# Fitting a minibinder to a Nonomuraea DUF5655 protein

The surface this binder covers, on a DUF5655 domain-containing protein from Nonomuraea, is part helix and part loop. A helix near the N-terminus offers acidic side chains beside nonpolar ones, while the surrounding loops add leucine, valine, phenylalanine and exposed backbone.

The target sequence: MTDLLTDAPELTPADLIRDAIELMRTTWRVRGDFVIGRLTTSYGFCPMGAISAIAGDVFVSGRPTVRVPLVRHTAAWLVSFHRLPRCREEREKNRSIPRLAYMRVAEWTDTFTEAQDDDLYAALEAAATAWQPSTTKVGATANRKRKS

The starting design, a helical minibinder of 87 residues: MKKSEELQKLLEKSPALTFMIGLNMQVVLDGKMDLKTLAKMIERRSKKRAKEIMKLIEETFEKGEAEEFIKYAEKKYEELAKEYLKQ

The two are predicted to dock like this:
Amino acid sequence: MTDLLTDAPELTPADLIRDAIELMRTTWRVRGDFVIGRLTTSYGFCPMGAISAIAGDVFVSGRPTVRVPLVRHTAAWLVSFHRLPRCREEREKNRSIPRLAYMRVAEWTDTFTEAQDDDLYAALEAAATAWQPSTTKVGATANRKRKS
Amino acid sequence: MKKSEELQKLLEKSPALTFMIGLNMQVVLDGKMDLKTLAKMIERRSKKRAKEIMKLIEETFEKGEAEEFIKYAEKKYEELAKEYLKQ
């Protein structure tokens, strides 16, 4: 968010994940869709749908646009932390497509049944807890010391 | 001016905050989330203005105007989605 009201410490992937868990716990976790419902009715979300909604991303035809950089970063973190495999489109095209990280997450979280919601939330929380700005600082510190 | 309209004006330059607040105000209205939880979410997004935003949200509920803000947020969401489709 780069508006006049978002003027201090950046929202992090961990923050989005935790807010998304809260949203799903207070509404409903769905499978097979990113979102069901409307603002004036009961909502349901998959984890990527909840992350996108909490970040203010726009959905078109029930799919998040993934235009918010933090949503893309959060999806990439989840892919990295859980070592998520290629999604269907990536498999069909036989290559990794970075902007489809959110689809890797969606396919992964759709494998959790409703009885496994708590297991899913624990897996998401583990990724949030493990997120550190410093997870890239070891490489960034080394690069900072490199002259040229 | 109505409290819901004061809230709309405060958030007019932040579609993301408008959408997030409208969504979660509906969850609060349904009795499934409390205002303290919403306040934490807002503080993460706007530390300098969180108190001001929450005050208007609370007043909007007190005046019975929450549904008006939620409908405004839905309208703004639909307008933004249409603009995205033009790209």

Every structure and binding outcome here is a prediction, with no experimental measurement behind it. Each trial makes replacements in the incumbent, the best design so far. Residues belong to the binder unless marked as the target's.

## Trial 1: R45Y, I70V and A81V

Looking at R45Y, I70V and A81V, the predicted binding verdict is unfavorable. In the incumbent, R45 on helix 3 lies against target L11, forms a salt bridge with target D19 and hydrogen-bonds to the backbone of target I54. Tyrosine cannot supply that charge, a plausible cost, though the marginal contacts at I70 and A81 change too. The variant cannot be placed reliably on the target.

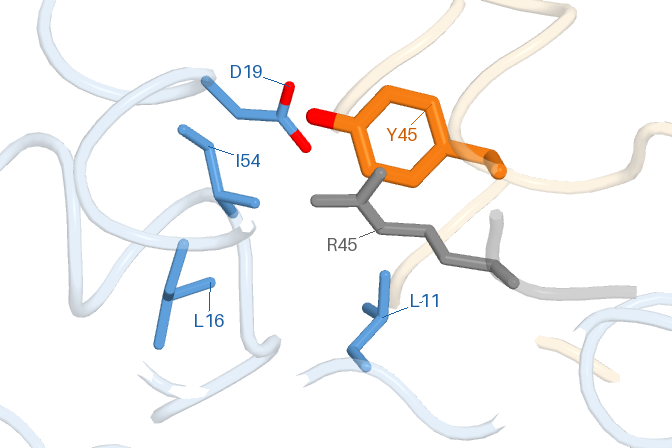
R45Y near target L11, L16, D19 and I54, with the old side chain gray, the new one orange and target residues blue. Throughout, dashed lines are the polar contacts of just the one model drawn; only those that persist from model to model count as bonds in the text.

## Trial 2: M33L and E74D

Predicted binding strength for the M33L and E74D variant seems lower than for the incumbent. Loop residue M33 rests on target T26, while E74 on helix 5 pairs with target R38 and touches target L39 and T40. Both replacements keep the general chemistry but shorten the reach, which may be why no dependable complex emerges.

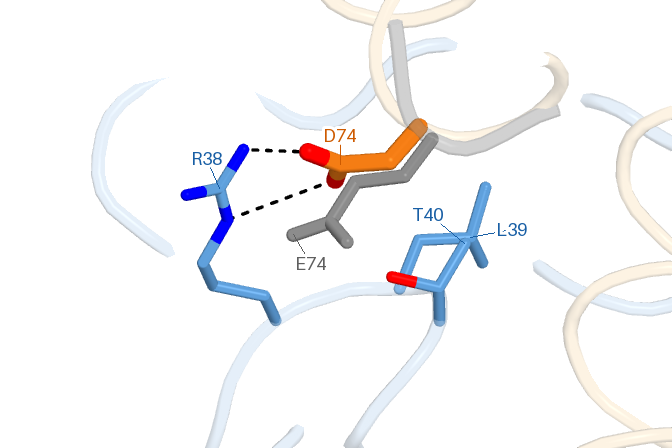
E74D beside target R38, L39 and T40.

## Trial 3: P15S, A16R and A81K

As for P15S, A16R and A81K, the binder ends up binding better in the model. Position 15 stays off the target, and R16 on helix 2 only grazes target A55, G56 and V68. The clearer change is on helix 5, where K81 settles against target V58, which alanine merely brushed, and Y84 also picks up that valine. Lysine's long hydrocarbon stem may suit this nonpolar spot. All three replacements carry forward.

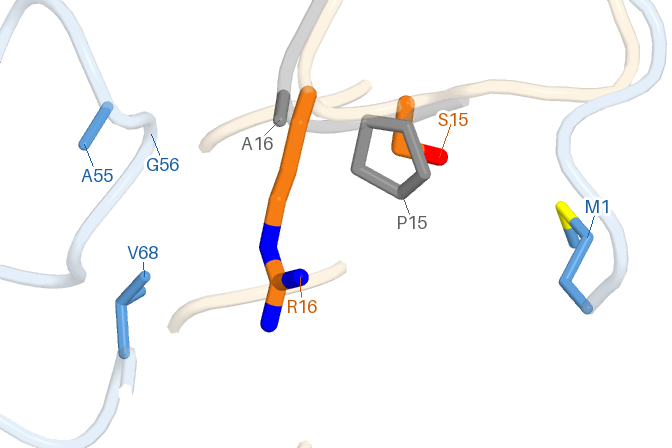
A16R and P15S, with target M1, A55, G56 and V68.

## Trial 4: K13R, E74Q and L85A

What K13R, E74Q and L85A do to predicted binding is weaken it sharply, leaving no trustworthy complex. K13 only skims the target's N-terminus. E74 now touches target T40 without its earlier salt bridge, so a broken ion pair is not an obvious explanation. L85A removes most of a side chain covering target V60, which may matter more.

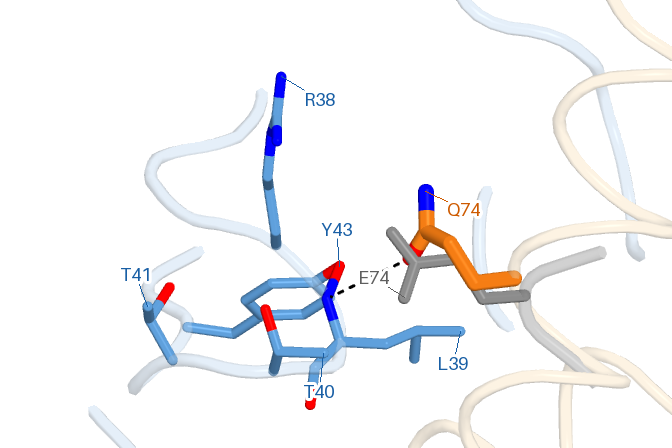
E74Q near target R38, L39, T40 and Y43.

## Trial 5: E12I and L17K

Per the model, E12I and L17K probably lower affinity for the target a great deal. E12 has no lasting contact, but L17 on helix 2 meets target L5, leucine against leucine. A charge there could spoil the nonpolar fit, although the variant's placement is too uncertain to check.

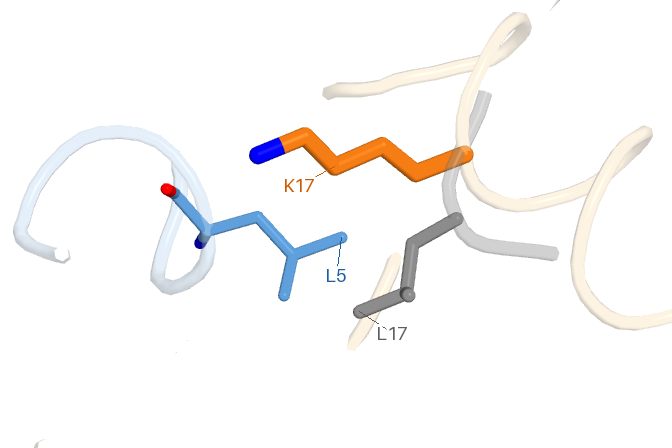
L17K beside target L5.

## Trial 6: S14E and L80R

S14E and L80R likely make the binder much tighter than the incumbent. Loop residue S14 has no regular partner, whereas E14 reaches target L5. On helix 5, L80 only brushes target V58, but R80 donates a hydrogen bond to the backbone of target G56, something leucine's side chain cannot do. R16 also closes onto that glycine, and Y84 trades target V58 for target V60 and T65. Either replacement could drive the gain, and both are kept.

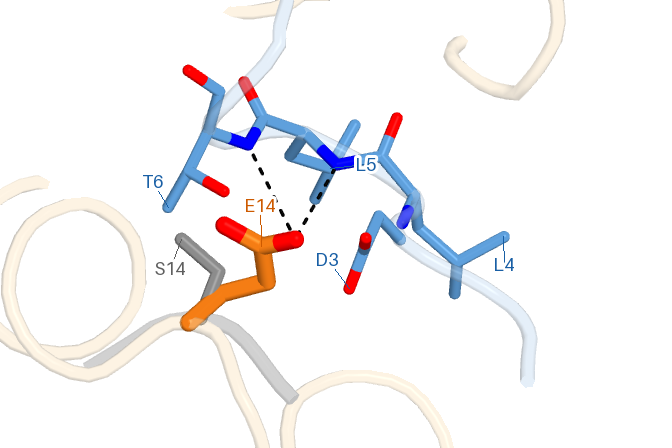
S14E alongside target D3, L4, L5 and T6.

## Trial 7: S46M and Y84D

Looking at S46M and Y84D, the computed binding verdict is strongly unfavorable, with no convincing complex. The small loop residue S46 sits against target L5, and Y84 spreads across target V60, T65 and R67. Aspartate might seem a good partner for that arginine, but it gives up the ring's broad surface. Methionine could also crowd position 46.

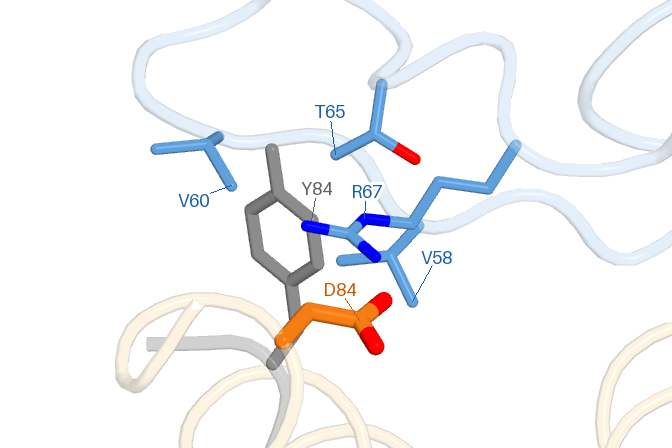
Y84D among target V58, V60, T65 and R67.

## Trial 8: S46V and K63E

Modelled binding strength for the S46V and K63E variant seems higher than for the incumbent. The contacts do little to explain it. V46 only grazes target L4, L5 and P9, and position 63 on helix 4 stays clear of the target. Elsewhere, binder L23 gains contact with target L23, while Q87 loses its hydrogen bond to target R67. This variant becomes the incumbent.

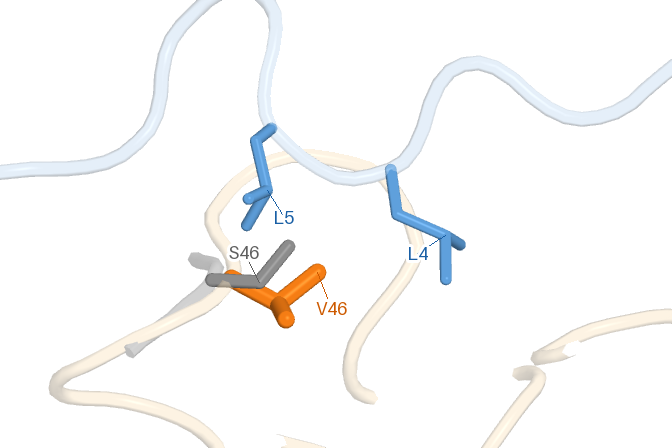
S46V next to target L4 and L5.

## Trial 9: R16S, R80Q and Y84N

As for R16S, R80Q and Y84N, the binder ends up binding far worse in the prediction, and its position is unresolved. R16 lies against target G56 and V68, R80 bonds to the backbone of target G56, and Y84 covers target V60, T65 and R67. All three shrink, plausibly stripping support from this stretch of target loop.

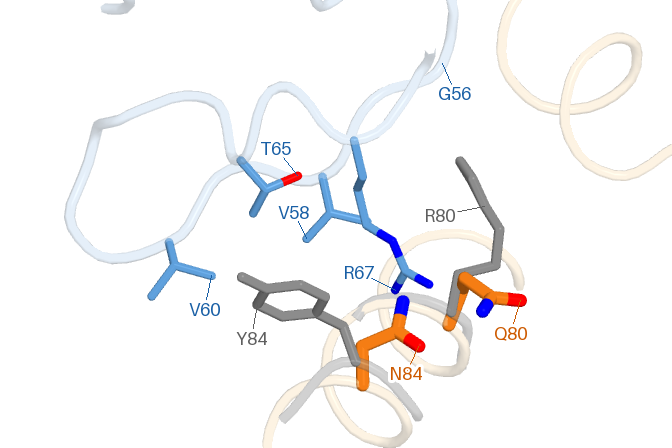
Y84N and R80Q, overlaid on the earlier design's pose, with target G56, V58, V60, T65 and R67.

## Trial 10: R16A and K47Y

What R16A and K47Y do to modelled binding is weaken it greatly, and no reliable arrangement appears. Alanine lacks arginine's reach toward target G56 and V68, while tyrosine removes a positive charge from the loop beside target D7. The starting design forms a complex with A16, so that replacement may not be the whole story.

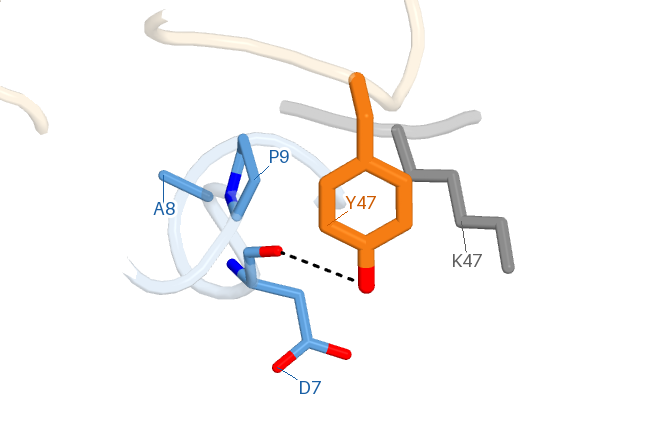
K47Y near target D7, A8 and P9.

## Trial 11: V27Q and M41N

Per the model, V27Q and M41N probably cut affinity substantially. V27 on helix 2 touches target T26 and T27, and glutamine keeps only the latter. M41 on helix 3 lies along target D19 and E22, but the shorter asparagine hardly reaches the glutamate. Nearby R44 loses its salt bridge to target D15, and Y77 leaves target V58, suggesting that the loosening spreads.

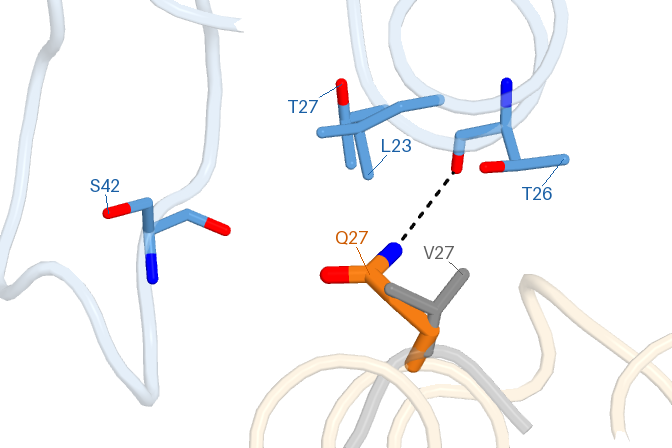
V27Q with target L23, T26, T27 and S42.

## Trial 12: K81N and Y84K

K81N and Y84K likely make the binder far looser than the incumbent, with no credible placement. K81 both leans on target V58 and hydrogen-bonds to the backbone of target F59, a double job for which asparagine may be too short. Lysine at 84 loses the aromatic ring and brings positive charge toward target R67.

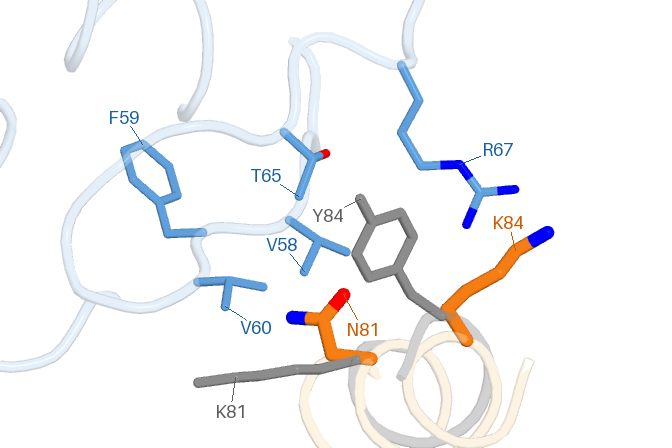
Y84K and K81N, superimposed on the earlier design's pose, with target V58, F59, V60, T65 and R67.

## Trial 13: F19W and I53L

Looking at F19W and I53L, the predicted binding verdict is heavily unfavorable. F19 on helix 2 contacts target L39 and A53, but the larger tryptophan keeps only the leucine. On helix 4, I53 touches target L4, and its isomer leucine does not. Salt bridges from R44 to target D15 and from R45 to target D19 also disappear. Shape seems to matter here, beyond hydrophobicity.

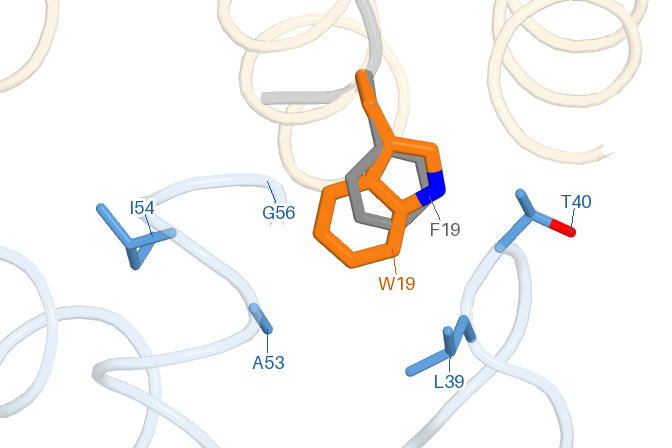
F19W among target L39, T40, A53, I54 and G56.

## Trial 14: L11F and M41Q

Expected binding strength for the L11F and M41Q variant seems far lower than for the incumbent, and the model cannot settle on a complex. Binder L11 on helix 1 only brushes target L4, so added bulk might disturb the binder's own packing. Glutamine roughly matches methionine's length, but may sit less well against the carbon stems of target D19 and E22.

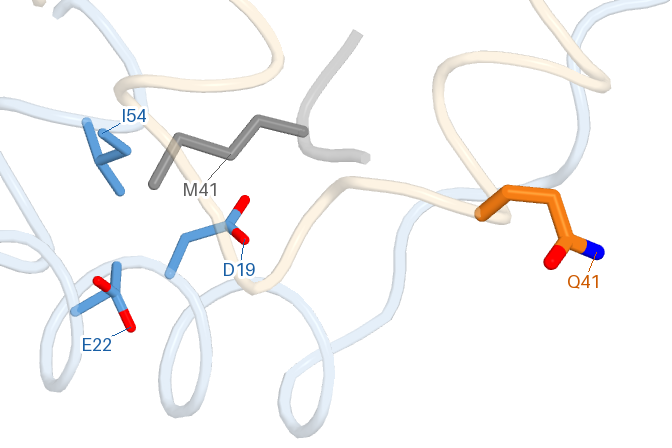
M41Q, laid over the earlier design's pose, with target D19, E22 and I54.

## Trial 15: R44N and R49I

As for R44N and R49I, the binder ends up with much weaker predicted binding. R44 forms salt bridges with target D15 and D19, and loop residue R49 rests against target L4. Neither new side chain holds a contact. The binder moves on the target, with E14, V27 and M41 each losing a partner. Less positive charge facing the acidic helix is a reasonable explanation.

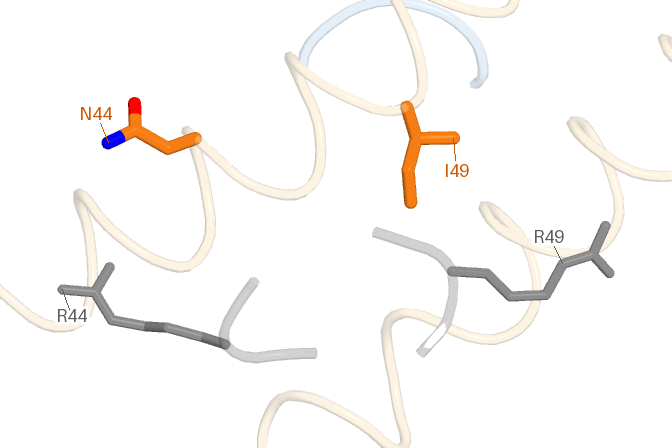
R44N and R49I, with the old binder laid onto the new pose and no target residue near enough to draw.

## Trial 16: M20L and E43Y

What M20L and E43Y do to computed binding is weaken it severely. The local contacts say little about why: position 20 on helix 2 still meets target I54, and position 43 loses only a glancing touch with target P9. Farther off, I53 gains target L5, but V27, T37 and M41 lose target T26, E22 and D19, respectively.

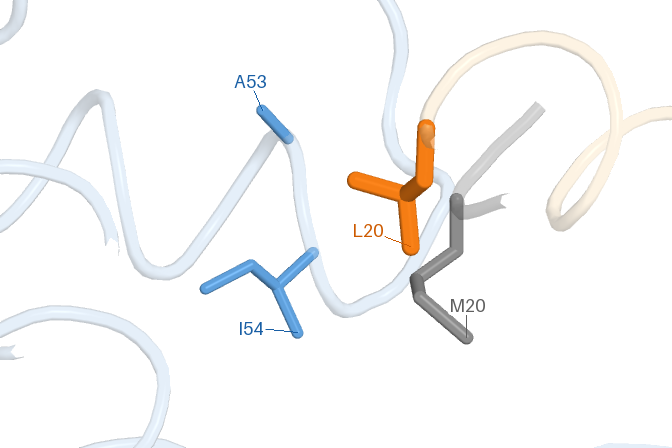
M20L beside target A53 and I54.

## Trial 17: R16Q and Y77I

Per the model, R16Q and Y77I probably reduce affinity drastically, leaving the complex ill-defined. Glutamine shortens and neutralizes the side chain facing target G56 and V68. Y77 on helix 5 lies against target V58 and hydrogen-bonds to the backbone of target F59. Isoleucine remains nonpolar but has no hydroxyl to offer that backbone.

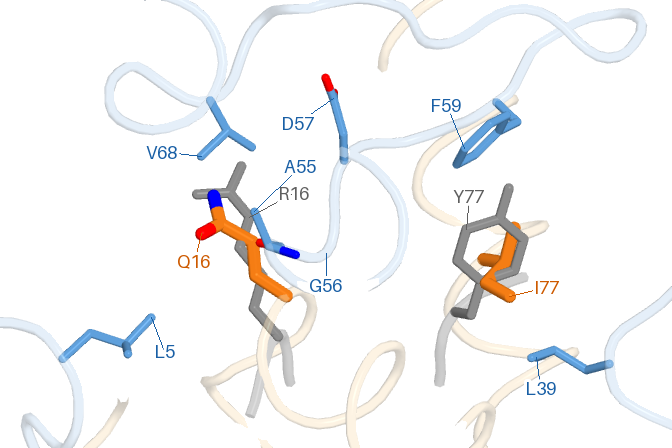
R16Q and Y77I, with target residues including G56, D57, F59 and V68.

## Trial 18: R16K and N24L

R16K and N24L likely make the binder looser than the incumbent. Lysine preserves the charge and the contact with target G56 but misses target V68, perhaps for want of arginine's broad tip. Position 24 on helix 2 stays marginal. D30 gains a hydrogen bond to target Y43, but binder L23 parts from target L23, V27 from target T26, and R45 loses its salt bridge to target D19.

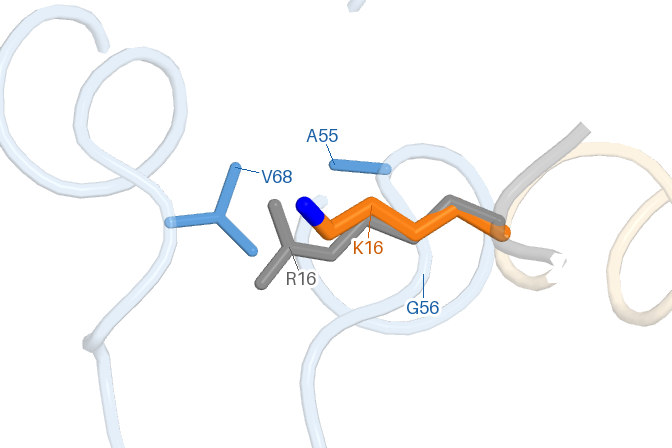
R16K near target A55, G56 and V68.

## Trial 19: N24M, V27Q and E43K

Looking at N24M, V27Q and E43K, the predicted binding verdict is neutral, and the incumbent stays. M24 reaches target L23, which asparagine only skims, while Q27 keeps target T26 but loses target T27. K43 remains at the fringe near target P9, and R80 adds a contact with target V58. Glutamine is tolerated at 27 here, hinting that M41N is the costlier change in trial 11, though M24 could be compensating.

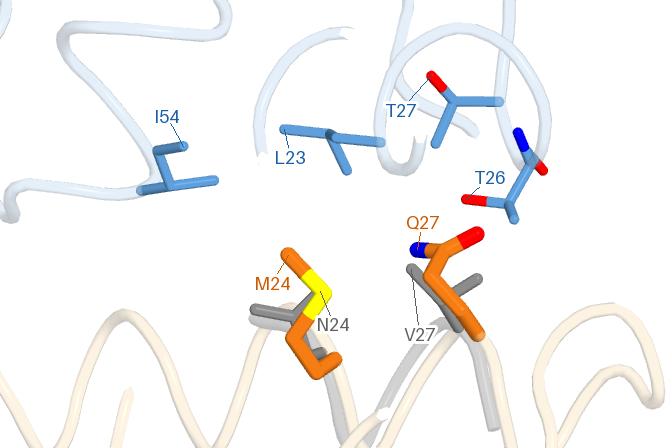
V27Q and N24M, with target L23, T26, T27 and I54.

## The resulting design

The best design is the one from trial 8: MKKSEELQKLLEKESRLTFMIGLNMQVVLDGKMDLKTLAKMIERRVKKRAKEIMKLIEETFEEGEAEEFIKYAEKKYEERKKEYLKQ

It carries S14E, P15S, A16R, S46V, K63E, L80R and A81K. Its interface is modelled with confidence, and its predicted binding is far better than the starting design's.

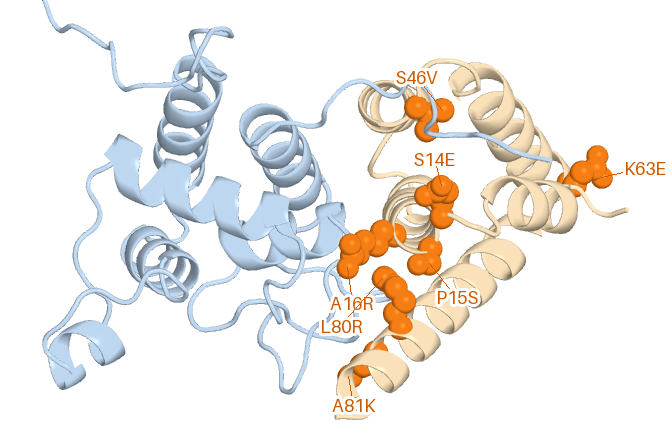
The whole final complex, with the target pale blue, the binder pale orange and side chains that differ from the start as orange spheres.

## What this target wants

Because replacements always come in groups, each position's role is an inference. Along the target's acidic helix, the predictions favor R44 and R45 facing target D15 and D19, with methionine at 41 alongside. K47 and K48 bring further positive charge to target D7.

In the middle, they favor closely fitting nonpolar side chains: F19 against target L39 and A53, M20 against target I54, and binder L23 against target L23, F45 and A53. Target L4 and L5 are covered by L10, E14, R49 and I53.

The target loop from G56 to V68 appears to want long side chains that cover nonpolar surface or bond to its backbone. R16 and R80 meet target G56, Y77 and K81 engage target V58 and F59, and Y84 and L85 cover target V60.

The predictions argue against shortening those side chains, removing positive charge opposite the aspartates, putting a polar amide at 41 or giving up the ring at 84. Even conservative replacements such as F19W, I53L and R16K lose contacts in the modelled complexes.